User: How can an antibody grip a surface where charged side chains crowd around a few hydrophobic ones? The target is an N-acetyltransferase from Clostridia, and the binder is an antibody Fv.

Target: MSAKQIKGRPAGIVYFYLPWRGQKSVELGYWLGKQYWGQGIATRAAKQLCDYAFCTLNINRICASALEANTGSWRVMEKLGMRREGRFVKAIYQDGAFFDDLYYAVLREEYRLT

Starting binder: VH: QVQLKQSDAELVKPGASVKISCKASGYDFTTGEMHWVKQKPEQGLDWIGYINPRYGTTKYNEKFKDKVTLTADKSSSTASMHLNSLTSEDSAVYFCKRIYNLRFYWGQGTTLTVSS VL: DILMTQSHKFMSTSVGDRVSITCKASQDVINFLAWYQQKPGRSPKVLIYSATYRATGVPDRFTGSGSGTDFTLTISNVQSEDLTDYFCQQGDDEPFTFGVGTKLELK

Predicted complex (target, then binder):
């Protein structure tokens, strides 16, 4: 779902701005899009977006979620230095089955930059 | 002001063990990772590993896995590197470093000399 | 392990010149690349992070460029204090390896 569309990026990534997190927090909702189903966001684009959000937009927190089964997506999150903050057991119903949803985040103050 | 202050230079004999410490001040010690780097003269820099003080989680470069143990003490805001079974190959300058709030911080370095 | 190659261990230049120091990764490291300066007896200092961003307090004469496997640190209008050692480091995949360094010397 797109609650507020962030302008398209050259890397093809769309930010979802969550109103309750308008306190300088963004979610990378594009990672749940059908065209990237099973893989997540390409590491190059995700790194560029995280750098831009923290260094230019003064964002404090970036979060993202992925099905546990979507190993490619959450491994990209871990490569970016995001920490798993939650597992929502069987929270997602999809294709006739229930799946765990993994929640990742990184704070500006802990972001690796490199 | 964020500071990383490392323990003093060490002169030790082969076969001994040593602990090099890195005391952090001026920030939330538990947020993020503390990394360790080895520098030998003429051979450049080697990444050793890191510890996340909040969770106690560690990652090691495989070449140091059996040599190094990383710990963190939240009550004293001190990260420590323990080196065992010292040989002359362990003689180097060791740095702690971290990134905090988009800024880069390095300890001053601790010189370890292993000599009989 | 990702090998970071700095092809020139030594480079000669003159004050006021423009010099480019190169770093090549053995595989795509995207923009997970930092450049360090190190003066004798001191800790490394970050000049450039994420391949192209200048760290706080670093003079405008230091510019990082490149992505993927080929990276360049360019120093315009070289100053005498710039005649020291420069290292690259990749942050894409563990272990986070360094180049062996390039020493910038007076011609």
């Amino acid at each position: 779902m797109s609650a507020k569309q962030i302008k398209g990026r050259p890397a093809g990534i769309v930010y979802f701005y969550l109103p309750w997190r308008g306190q300088k927090s963004v979610e990378l909702g594009y990672w749940l899009g059908k065209q990237y189903w099973g893989q997540g966001i390409a590491t190059r684009a995700a790194k560029q977006l995280c750098d831009y959000a923290f260094c230019t937009l003064n964002i404090n927190r970036i979060c993202a979620s992925a099905l546990e089964a979507n190993t490619g997506s959450w491994r990209v999150m871990e490569k970016l230095g995001m920490r798993r903050e939650g597992r929502f057991v069987k929270a997602i119903y999809q294709d006739g089955a229930f799946f765990d949803d993994l929640y990742y985040a990184v704070l500006r103050e802990e972001y690796r930059l490199t | 002001q964020v500071q990383l202050k490392q323990s003093d230079a060490e002169l030790v004999k082969p076969g001994a063990s040593v602990k090099i410490s890195c005391k952090a001040s001026g920030y939330d010690f538990t947020t993020g990772e503390m990394h360790w780097v080895k520098q030998k003269p003429e051979q450049g820099l080697d990444w050793i590993g890191y510890i996340n003080p909040r969770y106690g989680t560690t990652k090691y470069n495989e070449k140091f896995k059996d040599k190094v143990t990383l710990t963190a003490d939240k009550s004293s805001s001190t990260a420590s590197m323990h080196l065992n079974s010292l040989t002359s190959e362990d003689s180097a300058v060791y740095f702690c470093k971290r990134i905090y709030n988009l800024r880069f911080y390095w300890g001053q370095g601790t010189t370890l000399t292993v000599s009989s | 392990d990702i090998l970071m190659t700095q092809s020139h261990k030594f480079m000669s230049t003159s004050v006021g010149d423009r010099v480019s120091i190169t770093c090549k990764a053995s595989q795509d490291v995207i923009n997970f690349l930092a450049w360090y300066q190190q003066k004798p007896g001191r800790s490394p200092k970050v000049l450039i992070y994420s391949a192209t961003y200048r760290a706080t307090g670093v003079p405008d004469r230091f510019t990082g460029s490149g992505s993927g496997t080929d990276f360049t640190l360019t120093i315009s209008n070289v100053q005498s204090e710039d005649l020291t050692d420069y290292f690259c480091q990749q942050g894409d995949d563990e272990p986070f390896t360094f180049g062996v360094g390039t020493k910038l010397e007076l011609k």

Reply: It has to cover the nonpolar patches while finding partners for the charges it buries. This largely helical site sets Lys47, Asp51, Lys79, Arg108 and Glu109 around Phe54, Cys55 and Leu113. All structures and outcomes here are computed, so each verdict comes from a prediction and not an assay.

H: and L: mark the binder's heavy and light chains, each numbered sequentially, and unprefixed residues are the target's. Each variant is compared with the parent sequence, the best design so far.

User: What is the expected outcome of L:Ser50→Asp with L:Tyr53→Asn?

Reply: Binding is likely impaired. In CDR-L2, L:Ser50 hydrogen-bonds to Lys47, Asp51 and the Leu113 backbone, while L:Tyr53 grazes Asp51. The variant has no reliable pose, but a carboxylate beside Asp51 plausibly brings repulsion where a hydroxyl fits.

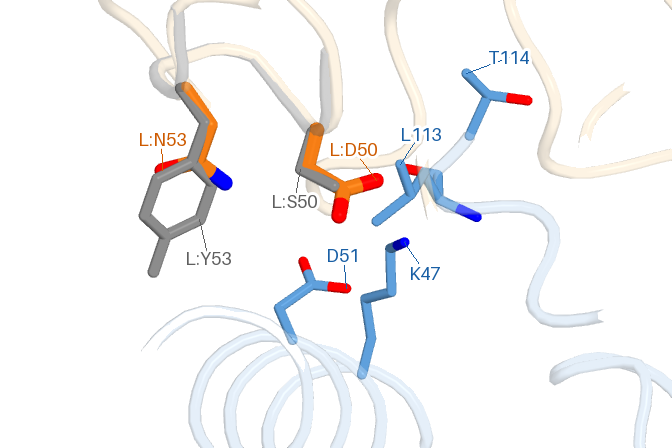
L:Ser50→Asp and L:Tyr53→Asn overlaid on the parent's pose near Lys47, Asp51 and Leu113, with old side chains gray, new ones orange and target residues blue. Here and below, any dashes link polar atoms that lie close in one sampled model; a bond that most other predictions lack is treated as absent in the text.

User: Is L:Phe32→Trp with L:Tyr49→Phe a stronger binder, a weaker one, or no change?

Reply: A much stronger binder, by prediction, and both edits carry forward. In CDR-L1, L:Trp32 keeps the old ring's packing on Thr43, Lys47 and Lys79, and trades Leu80 for Arg112 and Thr114. Framework residue L:Phe49 lies against Cys55 and Leu113, as the tyrosine does. The broader indole may cover more surface, and that nonpolar patch may need no hydroxyl, but the two effects cannot be separated.

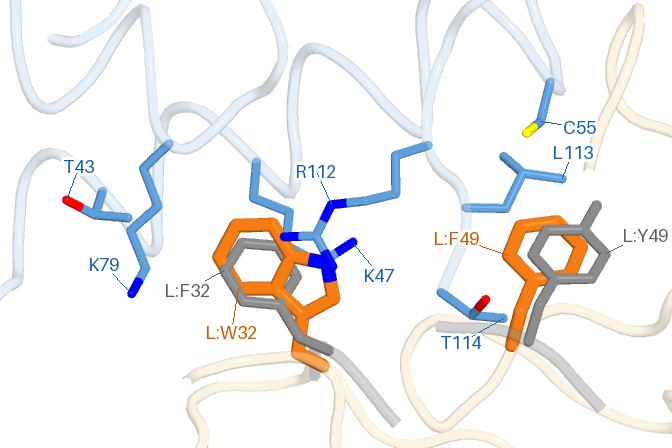
L:Phe32→Trp and L:Tyr49→Phe among Thr43, Lys47, Cys55, Lys79 and Leu113.

User: If we make L:Trp32→Tyr and L:Gly91→Pro, do we lose affinity?

Reply: Yes, predicted affinity falls. The tyrosine retains only Lys47 from the tryptophan's broad footprint. In CDR-L3, proline touches Thr114, but the glycine's backbone hydrogen bond to Arg112 disappears. Either lost coverage or a stiffer loop could be responsible.

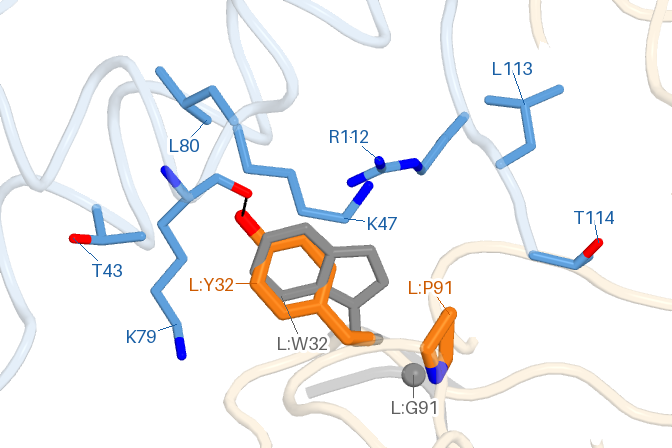
L:Trp32→Tyr and L:Gly91→Pro with Lys47, Lys79, Arg112 and Thr114.

User: Would you expect H:Ile99→Trp with L:Trp32→Gln to help engagement?

Reply: No, it should hinder the modelled engagement. In CDR-H3, H:Ile99 rests on Arg112 and Leu113, whereas tryptophan reaches only Arg112. L:Gln32 adds a hydrogen bond to Asp51 but packs against Lys47 alone. One polar bond seems a poor exchange for so much lost packing.

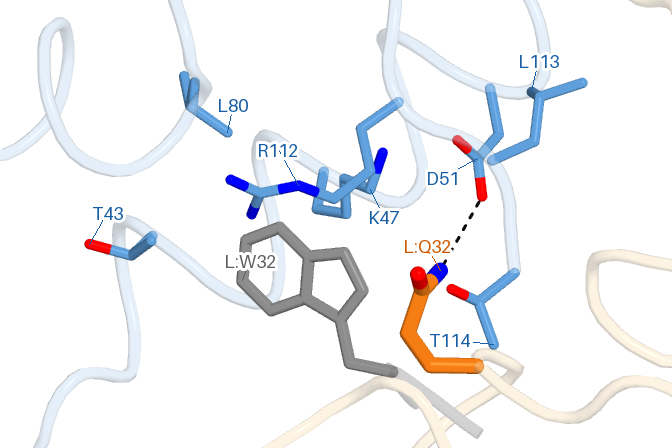
L:Trp32→Gln near Thr43, Lys47 and Asp51.

User: Is H:Thr31→Val with L:Asp92→Tyr likely to be harmful?

Reply: No, it is predicted to be beneficial and becomes the parent sequence. In CDR-H1, valine sits against Glu109 and Glu110, just as threonine does. In CDR-L3, tyrosine replaces a salt bridge to Lys79 with packing and keeps the backbone hydrogen bond. Lysine's long hydrocarbon stem can support a ring, which may be worth more than an exposed ion pair, though the valine could also contribute.

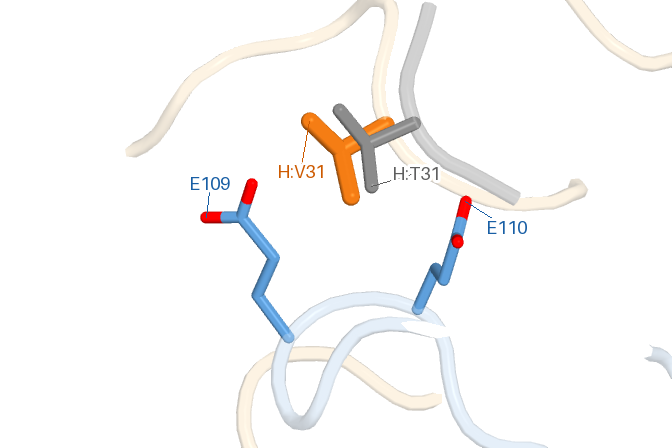
H:Thr31→Val beside Glu109 and Glu110.

User: What should we expect from H:Asn101→Tyr with H:Leu102→Phe?

Reply: Binding is likely to be severely impaired. Both lie in CDR-H3. H:Tyr101 still hydrogen-bonds to Glu109, but the asparagine's backbone-to-backbone bond with it is gone. H:Leu102 nestles among Phe54, Arg108, Tyr111 and Leu113, and phenylalanine exchanges Tyr111 for Cys55. Neighboring H:Ile99 and H:Tyr100 also lose contacts, suggesting that the added bulk displaces the loop.

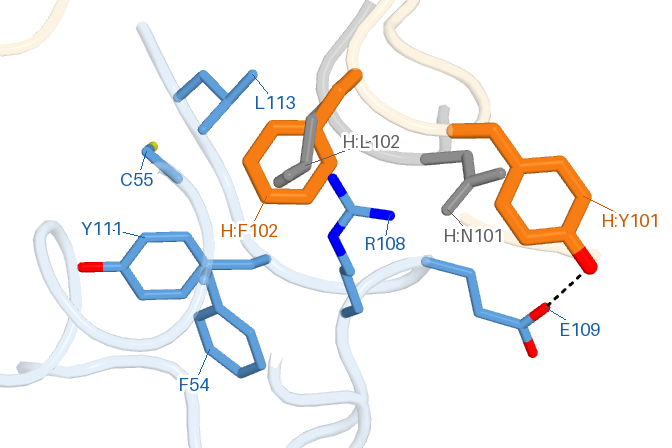
H:Asn101→Tyr and H:Leu102→Phe with Phe54, Arg108, Glu109 and Leu113.

User: Where does H:Tyr100→Phe with L:Phe49→Trp fall: stronger, weaker or unchanged?

Reply: Weaker, in the prediction. Without its hydroxyl, H:Phe100 in CDR-H3 touches Glu109 but cannot hydrogen-bond to it. L:Trp49 keeps Cys55 and Leu113 and adds Asp51, while nearby L:Tyr53 loses Cys55. The missing bond or crowding by the indole could explain the decline.

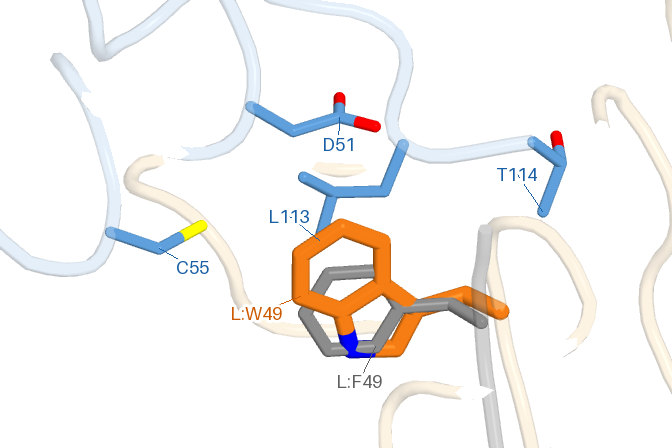
L:Phe49→Trp near Asp51, Cys55 and Leu113.

User: Does H:Tyr100→Arg with H:Asn101→Tyr cost affinity?

Reply: Yes, predicted affinity falls sharply. Arginine forms a salt bridge with Glu109 in place of the tyrosine's hydrogen bond and packing, while H:Tyr101 again lacks the backbone pairing with Glu109. Two large losses now share that tyrosine, which makes it a suspect, although it never appears alone.

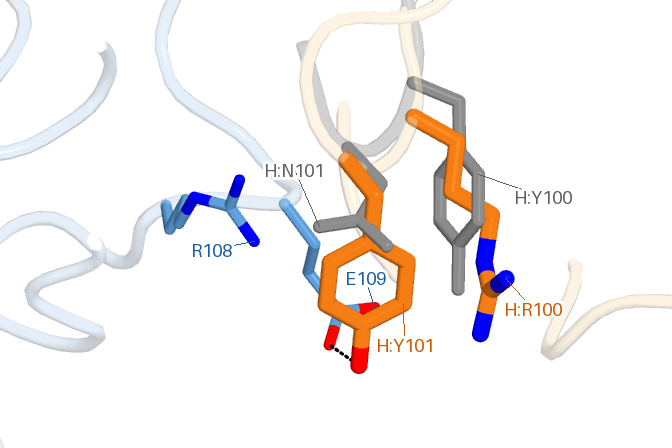
H:Tyr100→Arg and H:Asn101→Tyr beside Arg108 and Glu109.

User: Should H:Tyr50→His with L:Asn31→Tyr help the binder engage?

Reply: No, modelled engagement seems unaffected, so the parent sequence stays. H:Tyr50 in CDR-H2 only brushes Arg112, and histidine makes no lasting contact. In CDR-L1, L:Tyr31 gives up the asparagine's hydrogen bonds to Lys47 and Asp51, but bonds to Gln48 and lies along Arg44, Lys47 and Gln48. It looks like an even trade.

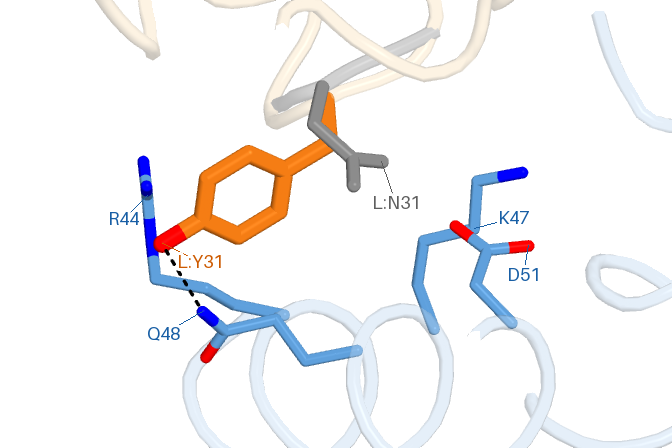
L:Asn31→Tyr with Arg44, Lys47, Gln48 and Asp51.

User: Would H:Leu102→Tyr with L:Asp28→Ser harm binding?

Reply: Yes, the predicted harm is large. The edits replace the leucine in the Phe54 pocket and remove a CDR-L1 salt bridge to Arg44. No dependable pose emerges, so the new contacts are unknown. As with phenylalanine, a ring may fit that pocket poorly, but the lost charge could matter too.

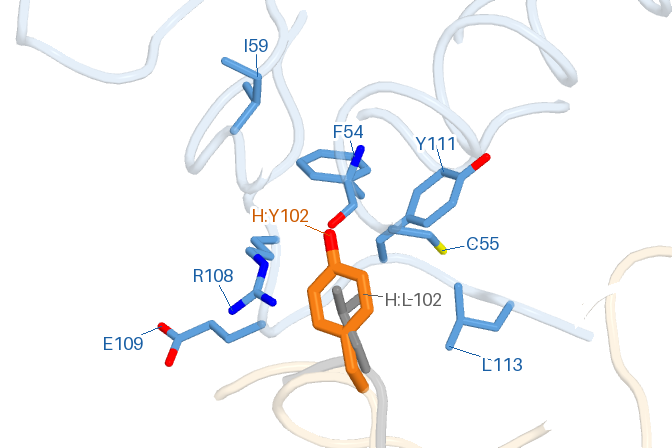
H:Leu102→Tyr near Phe54, Arg108, Tyr111 and Leu113.

User: What is the outlook for H:Asn101→Asp with H:Phe104→Ile?

Reply: Binding is predicted to improve, and both CDR-H3 edits join the parent sequence. Aspartate, about the size of asparagine, preserves the backbone bond and packing with Glu109 and adds a salt bridge to Arg108. Isoleucine covers Leu113 and Thr114 as phenylalanine does, and H:Lys97 gains a hydrogen bond to Thr114. The added charge pair is an appealing explanation, though the isoleucine may share the credit.

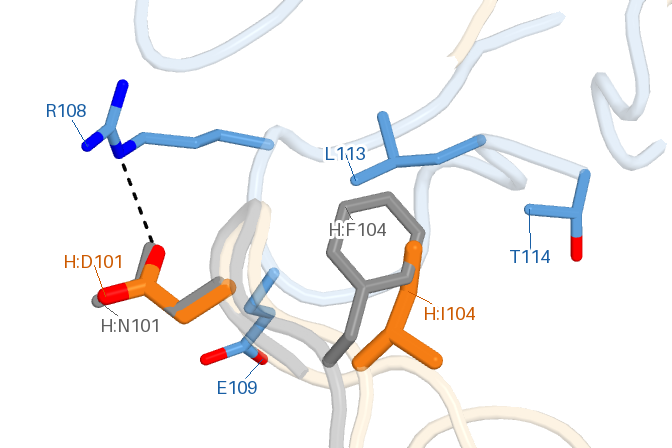
H:Asn101→Asp and H:Phe104→Ile with Arg108, Glu109, Leu113 and Thr114.

User: How would you classify L:Asn31→Gly with L:Phe49→Ile?

Reply: As a weaker predicted binder. Glycine has no side chain to maintain the hydrogen bonds to Lys47 and Asp51 and, unlike tyrosine there, offers almost nothing in return. L:Ile49 keeps Leu113 and reaches Thr114 but leaves Cys55. Both edits plausibly loosen the hold on that helix.

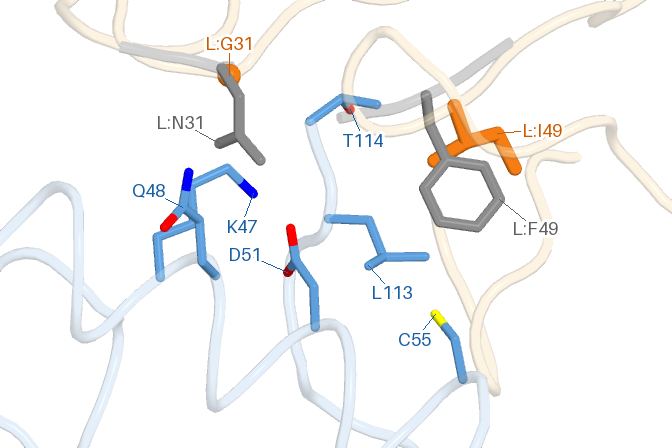
L:Asn31→Gly and L:Phe49→Ile near Lys47, Asp51, Cys55 and Leu113.

User: Do we lose affinity with H:Thr30→Asn and H:Glu33→Tyr?

Reply: No, predicted affinity is kept, and the parent sequence stands. In CDR-H1, neither threonine nor asparagine at H:30 holds the target. H:Tyr33 drops the glutamate's salt bridge to Arg112 and makes no steady contact of its own. The bridge seems dispensable, perhaps because the L:Gly91 backbone picks up Arg112.

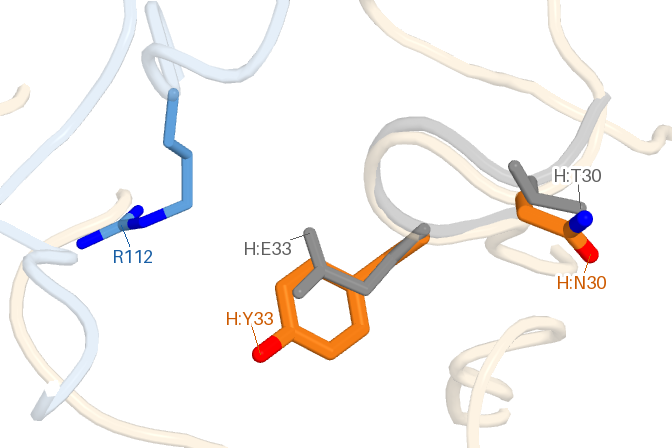
H:Thr30→Asn and H:Glu33→Tyr with Arg112.

User: Would you expect H:Arg103→Leu with L:Ser50→Arg to help?

Reply: No, it should badly hinder the modelled engagement. H:Arg103 in CDR-H3 scarcely meets Leu113, whereas L:Ser50 bridges Lys47 and Asp51. The variant's pose is too uncertain to read. Both charges at L:50 now accompany losses, suggesting a need for something small and neutral, though the H:103 edit might also disturb its loop.

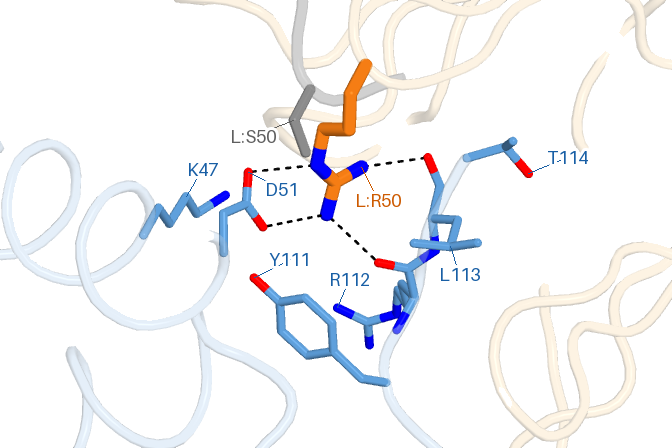
L:Ser50→Arg among Lys47, Asp51 and Leu113.

User: Is H:Tyr100→His with L:Tyr53→Phe likely to do harm?

Reply: Yes, it is predicted to be harmful. Histidine packs against Glu109, which the tyrosine only skims in this parent sequence, and L:Phe53 keeps the contacts with Asp51 and Cys55. These local changes do not explain the result, although H:Val31, H:Ile99 and H:Leu102 each lose a contact.

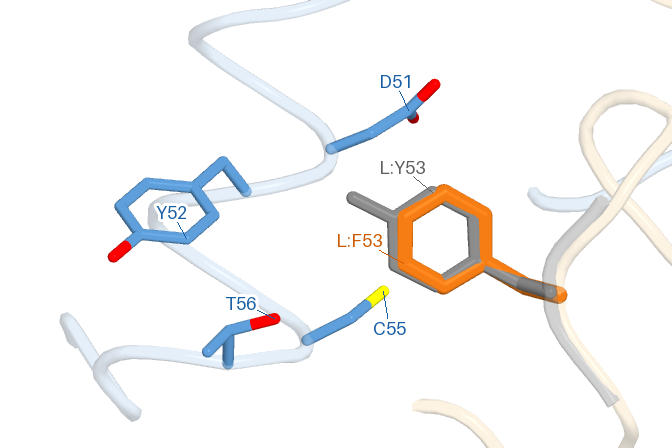
L:Tyr53→Phe beside Asp51 and Cys55.

User: What is the expected result of H:Tyr50→Asp with L:Ile30→Val?

Reply: Binding is likely comparable, so neither edit is kept. Aspartate forms no stable contact where tyrosine grazes Arg112. In CDR-L1, the shorter valine stays on Arg44 but loses Thr43. Both positions appear to tolerate modest losses of contact.

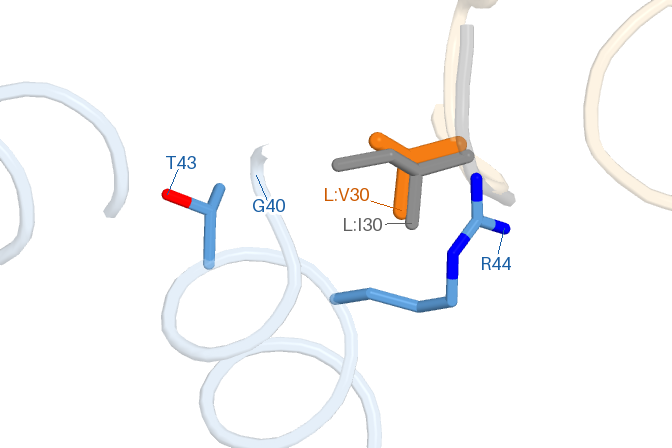
L:Ile30→Val near Thr43 and Arg44.

User: Is H:Glu33→Ala with L:Tyr53→Ile stronger, weaker or no change?

Reply: No change is predicted, and the parent sequence remains. Alanine gives up the Arg112 salt bridge, and the L:Gly91 backbone again steps in. L:Ile53 touches Asp51 but no longer Cys55. Neither the bridge nor this ring looks essential.

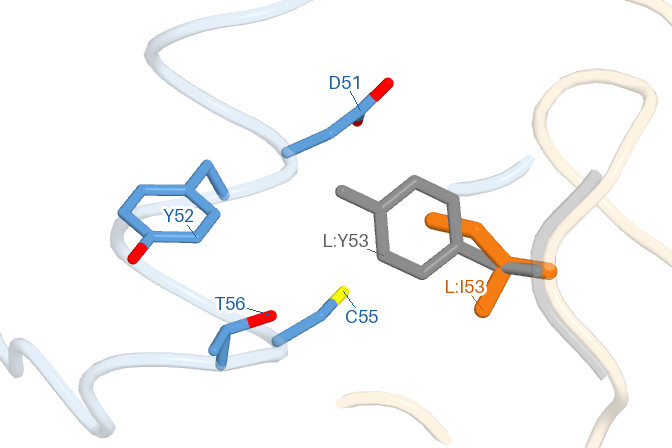
L:Tyr53→Ile beside Asp51 and Cys55.

User: Which design is best overall?

Reply: The one carrying H:Thr31→Val, H:Asn101→Asp, H:Phe104→Ile, L:Phe32→Trp, L:Tyr49→Phe and L:Asp92→Tyr. It is predicted to bind far better than the starting design, with moderate confidence in its modelled interface.

Final binder: VH: QVQLKQSDAELVKPGASVKISCKASGYDFTVGEMHWVKQKPEQGLDWIGYINPRYGTTKYNEKFKDKVTLTADKSSSTASMHLNSLTSEDSAVYFCKRIYDLRIYWGQGTTLTVSS VL: DILMTQSHKFMSTSVGDRVSITCKASQDVINWLAWYQQKPGRSPKVLIFSATYRATGVPDRFTGSGSGTDFTLTISNVQSEDLTDYFCQQGYDEPFTFGVGTKLELK

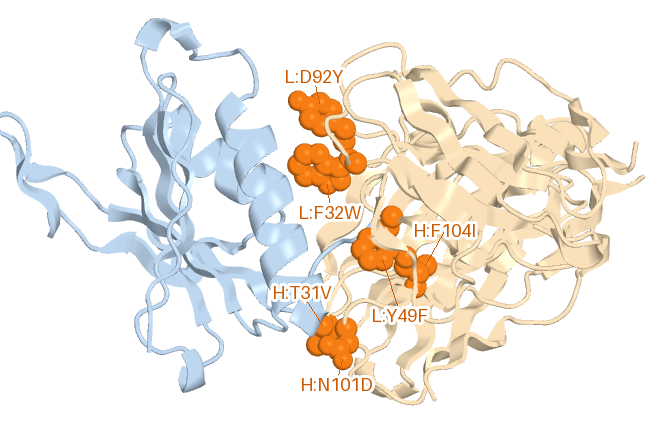
The whole final complex, with the target pale blue, the binder pale orange and side chains that differ from the start as orange spheres.

User: What does this target want from a binder?

Reply: The predictions favor close packing with a few well-placed polar groups, though paired edits make each preference an inference. In CDR-H3, they favor leucine at H:102 in the pocket around Phe54, and aliphatic side chains at H:99 and H:104 over Leu113 and Thr114. A compact aspartate at H:101 pairs with Arg108 while preserving the backbone bond to Glu109.

On the light chain, they favor tryptophan at L:32 across Thr43, Lys47 and Lys79, phenylalanine at L:49 on Cys55 and Leu113, and tyrosine at L:92 against Lys79. Lys47 and Asp51 suit neutral hydrogen-bonding partners such as L:Ser50 and L:Asn31, and L:Asp28 supplies a counter-charge for Arg44.

The predictions disfavor rings at H:101 or H:102, either charge at L:50, and shrinking L:Trp32. Every variant replacing H:Tyr100 also fares worse. H:30, H:33, H:50 and L:30 are more forgiving. A salt bridge alone is no guarantee of better predicted binding here, especially if it comes at the cost of packing or backbone pairing.